Scientist: The target is RecX, a regulatory protein from Polynucleobacter, possibly just one domain of it. The site spans several helices and nearby loops, mixing hydrophobic, polar and charged side chains.

The target sequence is MLSDENARPKISLIGRAIKYLSNREYSQFELRKKLLPYASSEEELDAVIAKLLDKGYLSNERFTQSFISSKSSKFGIRKLTHVLQQHQLAPEMLKVELGKLKESEFQRCYEVWEKKFGMLTNEPNELAKQIRFLASRGFPQEVIMGIVRGKHPN

The starting design, a 65-residue minibinder, is MLKPDSELTKEERRKRKNTIEKIDHIIIYGGRYIEQLKKEGFSEKQIAEGSKDIAKRIINLLKLL

Predicted starting complex, target first:
């Protein structure tokens, strides 16, 4: 029935949080949601989040920077903004971090287009397919139209 | 080692930077996780398994460089 070899201590809520954080950065909102099923009370959950913030282990700013760094090669600023807005981030911080992407938006869109299609076209159905794909990745319309009309990045 | 950054395309430099950042993160937070397991009284075997998992993740990322 009981085994000392298998009777390891259950990992604490904070230990579970640190395990999650060892894989990547999290926002406070996302980590709170992920820990909620394991918390014995709201007070325990609040205390864990506060402790992680105090230790510097949890940071909305680092989460935002890490998310953008990892996703901006595949997704445009509209998609990144939409996803990040779900994380209850400070609007001023979000504006700063997303603003850094504006200069590279065209280049990133071109790289996505080149990898997926790599060929300009005047055929209406293929052109529509290219536009829809880039829009689904969250690139702005003016950037997409430049790409599919043959604008080349610097 | 591999090519210096000056010989990489923009895409290759971005991927290398992202991979290095992931490795750095795992080193720091992996260490924090191992220390937490020790604090909570997990066995030496369980701690060694955790350390091995962290090392494996780092080694796999190093292959991308």
């Amino acid at each position: 029935m009981l085994s000392d070899e298998n009777a390891r201590p259950k990992i604490s809520l904070i230990g579970r949080a640190i395990k999650y954080l060892s894989n990547r950065e999290y926002s406070q909102f996302e980590l709170r949601k992920k820990l909620l099923p394991y918390a014995s009370s709201e007070e325990e959950l609040d205390a864990v989040i506060a402790k992680l913030l105090d230790k510097g282990y949890l940071s909305n700013e680092r989460f935002t920077q890490s998310f953008i760094s990892s996703k901006s090669s595949k997704f445009g600023i509209r998609k990144l903004t939409h996803v990040l807005q779900q994380h209850q981030l400070a609007p001023e911080m979000l504006k700063v971090e997303l603003g850094k992407l504006k200069e590279s938006e065209f280049q990133r869109c071109y790289e996505v287009w080149e990898k997926k299609f790599g060929m300009l076209t005047n055929e209406p159905n293929e052109l529509a397919k290219q536009i829809r794909f880039l829009a689904s990745r969250g690139f702005p319309q003016e950037v997409i139209m430049g790409i599919v009309r043959g604008k080349h990045p610097n | 080692m591999l090519k210096p950054d000056s010989e990489l395309t923009k895409e290759e430099r971005r991927k290398r930077k992202n991979t290095i950042e992931k490795i750095d993160h795992i080193i720091i937070y992996g260490g924090r996780y191992i220390e937490q397991l020790k604090k909570e009284g997990f066995s030496e075997k369980q701690i060694a398994e955790g350390s091995k998992d962290i090392a494996k993740r780092i080694i796999n990322l190093l292959k991308l460089l």

Colleague: Every structure and binding outcome here comes from computation, not experiment. The binder's first helix makes most of the contacts, with additions from a loop and its second helix. Each mutant is made from, and compared with, the incumbent, meaning the best design so far.

Scientist: What does R32L+L37Q+E40H+R57D do?

Colleague: Computed binding goes down sharply, and no reliable pose emerges. In the starting binder, Glu40 hydrogen-bonds to target Ser12, and Arg57 to target Ser22 and Asn23. Losing those anchors could explain it, but the four substitutions cannot be judged separately.

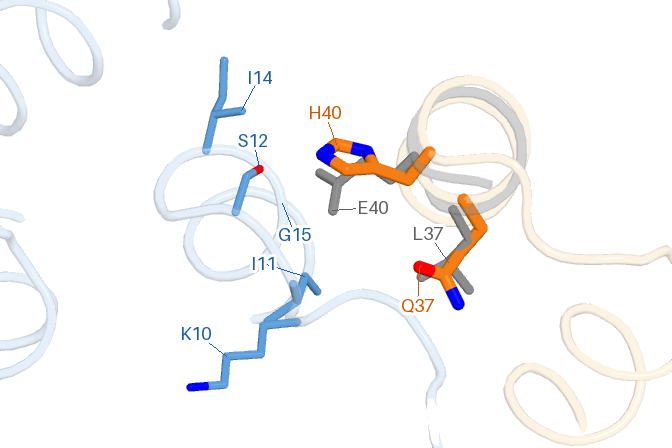
E40H and L37Q near target Ile11 and Ser12, overlaid on the earlier pose, with old side chains gray, new ones orange and target residues blue. Each close-up shows one of several predicted models, with close polar atoms joined by dashes; the text goes by what most predictions agree on, which may be fewer bonds.

Scientist: And R32V alone?

Colleague: Predicted affinity increases. Binder Arg32 rested against target Tyr57, and valine reaches both Tyr57 and Ile18. A compact hydrophobic side chain probably suits that patch better than a long charged one, although binder Tyr29 loses contact with target Leu21 and Arg62. This becomes the incumbent.

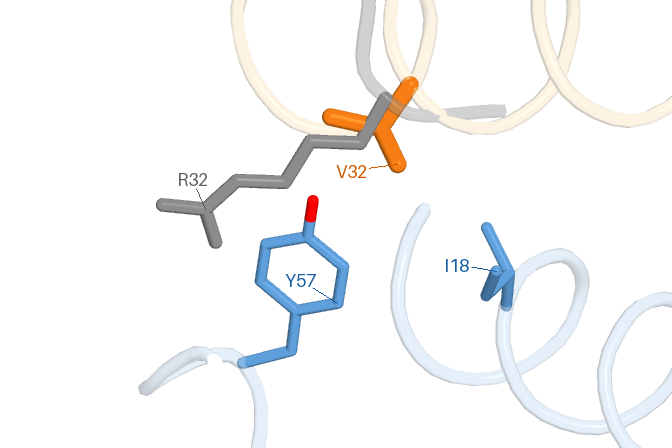
R32V with target Ile18 and Tyr57.

Scientist: How does E11D+R14F+K22E+Y29W fare?

Colleague: It underperforms in silico and is set aside. Binder Trp29 keeps tyrosine's contacts, Phe14 meets target Ser73, and Asp11 forms a salt bridge with target Lys115. However, the binder loses Lys22's hydrogen bond to target Ser70 and Val32's contact with target Ile18. Those losses may outweigh the gains.

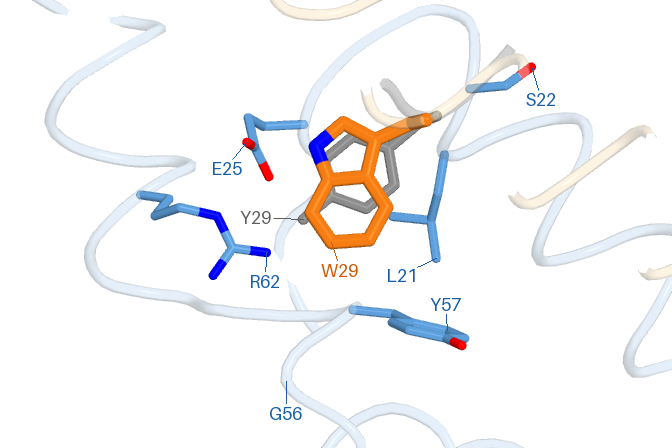
Y29W among target Leu21, Ser22, Tyr57 and Arg62.

Scientist: What about L37P?

Colleague: The predicted effect is strongly negative, leaving the binder's placement uncertain. Binder Leu37 only grazes target Ile11, so the likelier problem is structural. Proline lacks the backbone hydrogen that a helix needs and may distort the main binding helix.

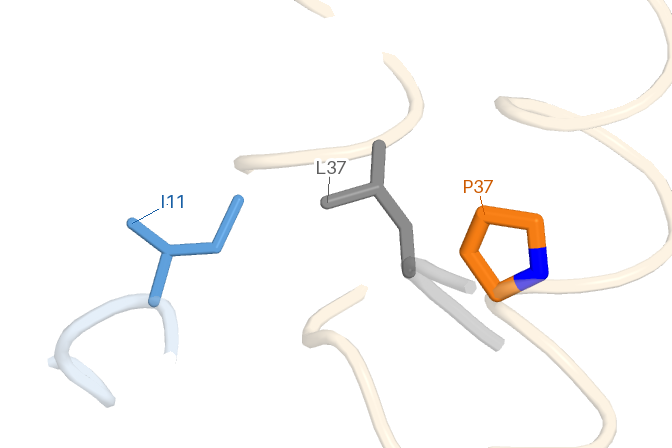
L37P near target Ile11, overlaid on the earlier pose.

Scientist: What happens with G30S?

Colleague: Predicted affinity decreases. Glycine and serine both just brush target Ser22, while binder Gln36 loses target Gly15 and binder Leu37 settles against target Ile11. The added side chain may nudge the helix, but the contacts give no clear explanation.

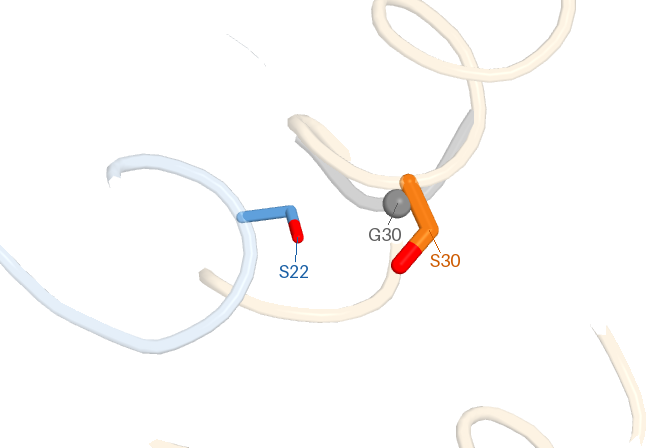
G30S beside target Ser22.

Scientist: And I26E?

Colleague: It underperforms badly in silico. Either side chain makes only glancing contact with target Ser22 and Asn23, yet binder Asn18 and His25 each lose a hydrogen bond to the target. A charge in this hydrophobic position perhaps disturbs how the helix sits.

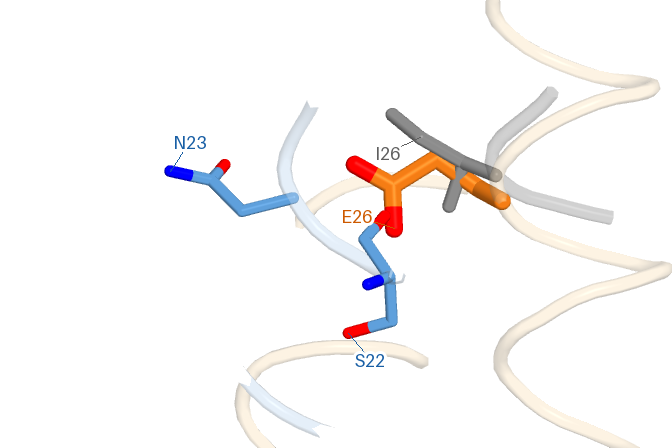
I26E near target Ser22 and Asn23.

Scientist: What comes of N18Q+Q36R+E40M+Q46M?

Colleague: Computed binding goes down steeply, with no dependable model of the complex. Binder Asn18 had hydrogen-bonded to target Ser69, and Gln36 had lain against target Gly15 and Ile18. Methionine also cannot reproduce binder Glu40's hydrogen bonds to target Ser12. Any of these changes could contribute.

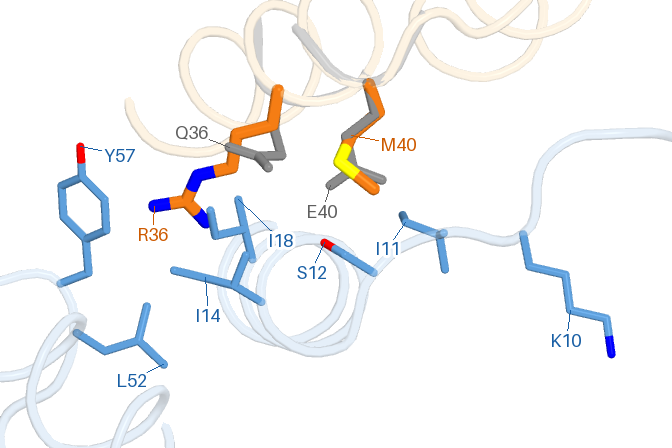
E40M and Q36R near target Ser12, Ile14 and Ile18, overlaid on the earlier pose.

Scientist: How about N18S?

Colleague: The predicted effect is positive. Binder Ser18 gives up asparagine's hydrogen bonds and only skims target Ser69 and Ser70. Meanwhile, binder Glu21 gains a hydrogen bond to target Ser69, His25 gains one to the backbone of target Arg24, and Lys10 reaches target Gln107. The smaller residue may let its neighbours settle closer. This is the new incumbent.

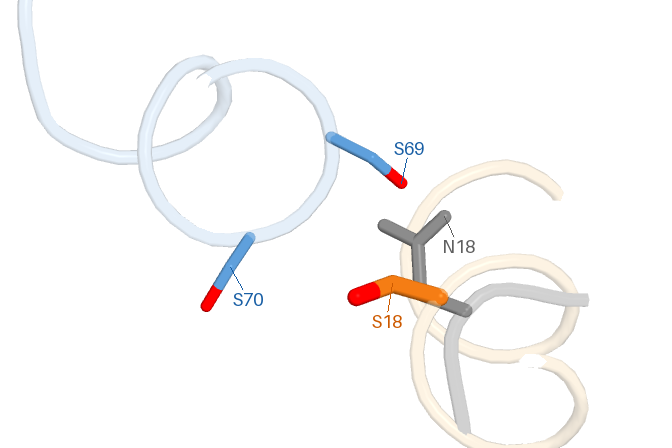
N18S with target Ser69 and Ser70.

Scientist: What does I20L change?

Colleague: Predicted affinity is essentially unchanged, so the incumbent stays. Neither side chain at binder position 20 touches the target consistently, and the two are similar in size and hydrophobicity.

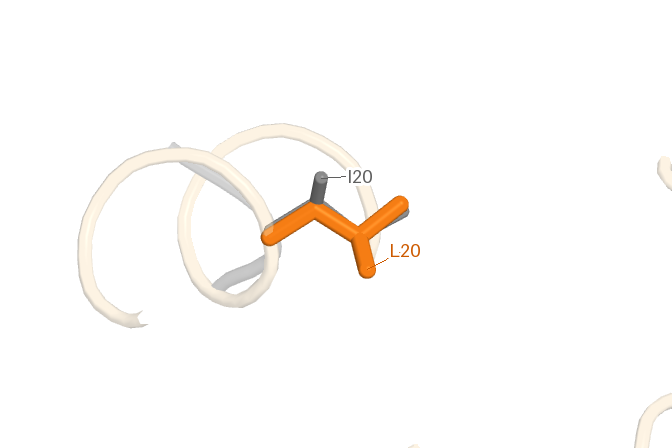
I20L, with no target residue close enough to be drawn.

Scientist: And R13Q+T19N+Y29M+Q46E?

Colleague: This mutant outperforms the incumbent in silico and replaces it. Binder Met29 keeps tyrosine's contacts with target Ser22 and Tyr57 and adds Leu21, perhaps because it is more flexible. Binder Glu46, on the second helix, forms a salt bridge with target Arg8, where glutamine merely grazed target Pro9. Binder positions 13 and 19 have no lasting target contact before or after. Both gains are plausible causes, but neither is isolated.

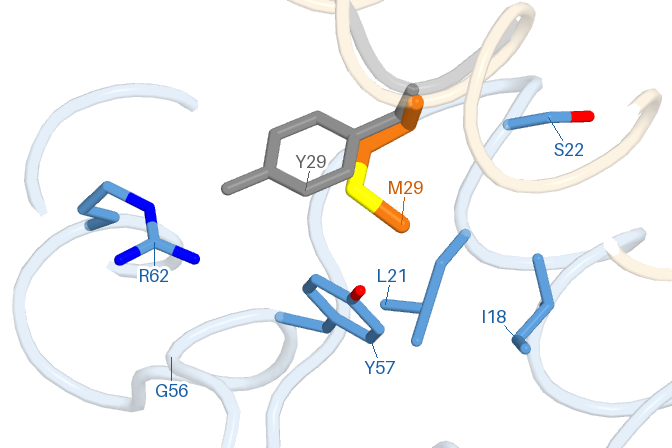
Y29M among target Leu21, Ser22 and Tyr57.

Scientist: What about F42L, in the loop?

Colleague: Computed binding holds about level, and the substitution is not kept. Binder Phe42 lies against target Pro9 and Ile11, which the smaller leucine hardly reaches. Binder Leu37 moves onto Ile11, possibly compensating.

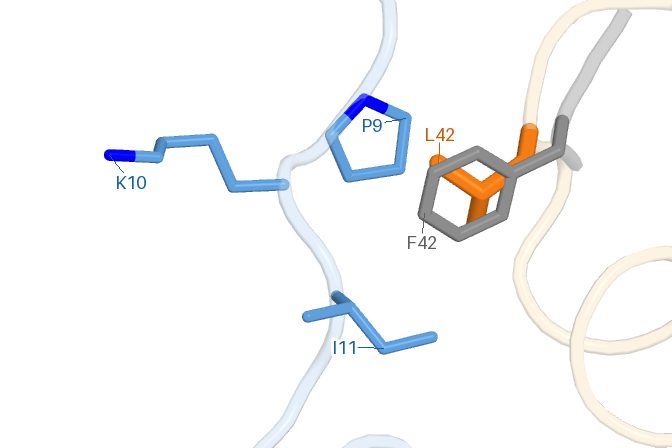
F42L beside target Pro9 and Ile11.

Scientist: How does Q36V compare?

Colleague: The predicted effect is neutral, so binder Gln36 remains. Valine loses target Gly15 but keeps target Ile18, suggesting that this contact does not need glutamine's polar tip.

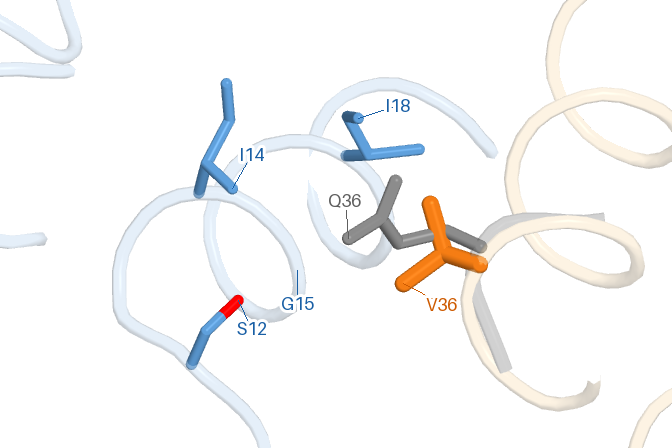
Q36V near target Gly15 and Ile18.

Scientist: And H25D?

Colleague: Predicted affinity decreases greatly. Binder His25 hydrogen-bonds to target Glu25 and the backbones of target Leu21 and Arg24, while resting against Arg24 and Glu25. Aspartate loses all of that and puts a negative charge near Glu25, which probably repels it.

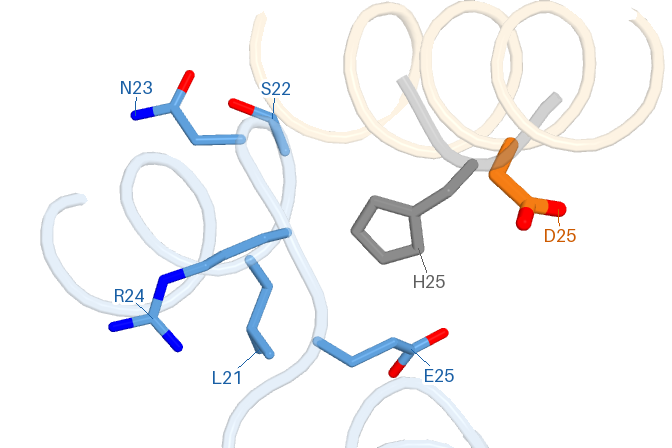
H25D with target Leu21, Arg24 and Glu25.

Scientist: What does E11D+E21V+Y33R+E46D do?

Colleague: Computed binding goes down. Binder Asp46 keeps the salt bridge to target Arg8, but Asp11 loses the one Glu11 made to target Lys115, and Val21 loses the hydrogen bond to target Ser69. Binder Arg33 trades tyrosine's contact with target Ile18 for Ser22 and stays beside positively charged target Lys19. The cost may be shared among them.

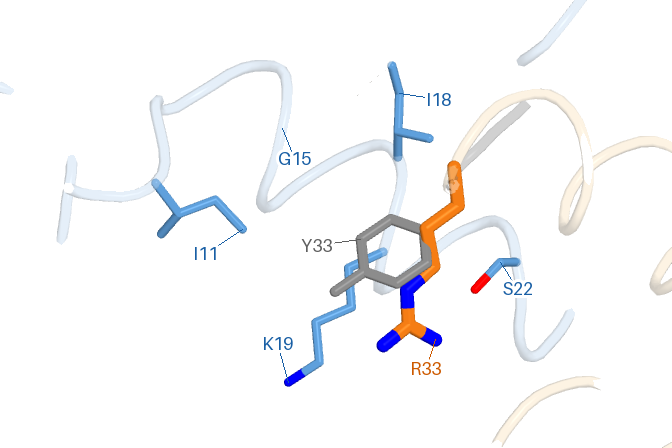
Y33R near target Ile18, Lys19 and Ser22.

Scientist: What happens with K22T?

Colleague: The mutant underperforms in silico by a wide margin. Binder Lys22 hydrogen-bonds to target Ser70, whereas threonine only brushes target Ser66, presumably being too short. Binder Lys10, Arg14 and Ser18 also lose contacts, suggesting that this end of the helix loosens.

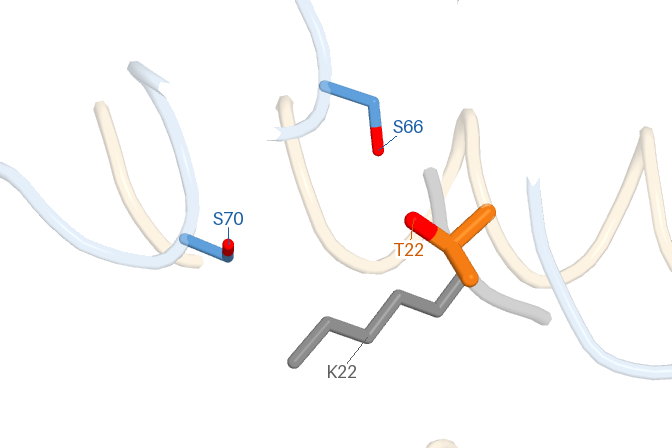
K22T with target Ser66 and Ser70.

Scientist: And E40K?

Colleague: The predicted effect is large and negative. Binder Glu40 hydrogen-bonds to both the side chain and backbone of target Ser12. Lysine cannot accept hydrogen bonds through its side chain and scarcely meets that loop. Distant contacts with target Gln107, Arg108 and Lys115 vanish too. Both earlier mutants that replaced Glu40 also fared poorly, which fits an anchoring role.

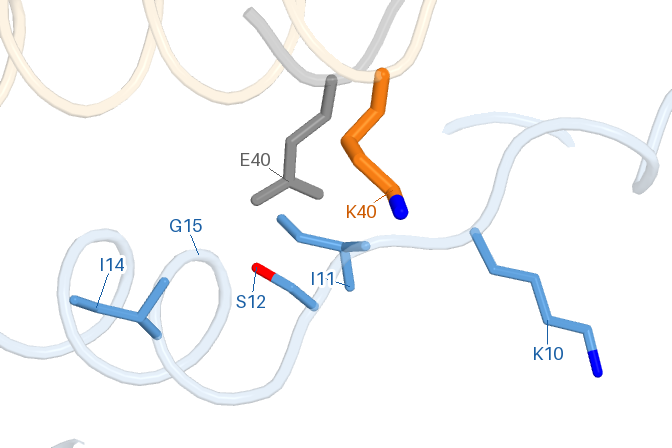
E40K near target Lys10, Ile11 and Ser12.

Scientist: Which design comes out best overall?

Colleague: The one carrying R13Q+N18S+T19N+Y29M+R32V+Q46E. Its predicted binding is far better than the starting design's, and its interface is modelled with confidence.

Its sequence is MLKPDSELTKEEQRKRKSNIEKIDHIIIMGGVYIEQLKKEGFSEKEIAEGSKDIAKRIINLLKLL

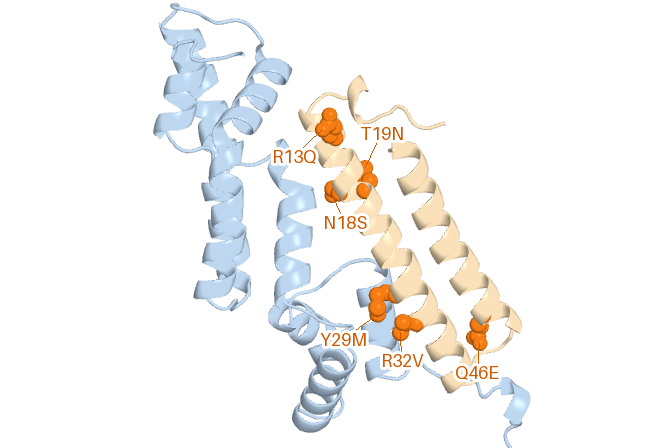
The final complex, with the target pale blue, the binder pale orange and side chains that differ from the start as orange spheres.

Scientist: So what does this target want from a binder?

Colleague: The predictions favor an unbroken helix with three polar anchors: Glu40 accepting hydrogen bonds from target Ser12, His25 fitting against target Leu21, Arg24 and Glu25, and a long Lys22 reaching target Ser70. Along that helix, the hydrophobic patch of target Ile18, Leu21 and Tyr57 is covered by the binder's compact Val32, flexible Met29 and aromatic Tyr33. A small serine suits binder position 18, with Glu21 bonding to target Ser69.

At the edges, binder Glu46 pairs with target Arg8, Glu11 with target Lys115, and Arg14 with target Glu111, though none is tested alone. Binder positions 20, 36 and 42 tolerate the hydrophobic replacements tried. The predictions argue against proline at binder position 37, serine in place of Gly30, negative charge at 25 or 26, a short side chain at 22 and a positive one at 40.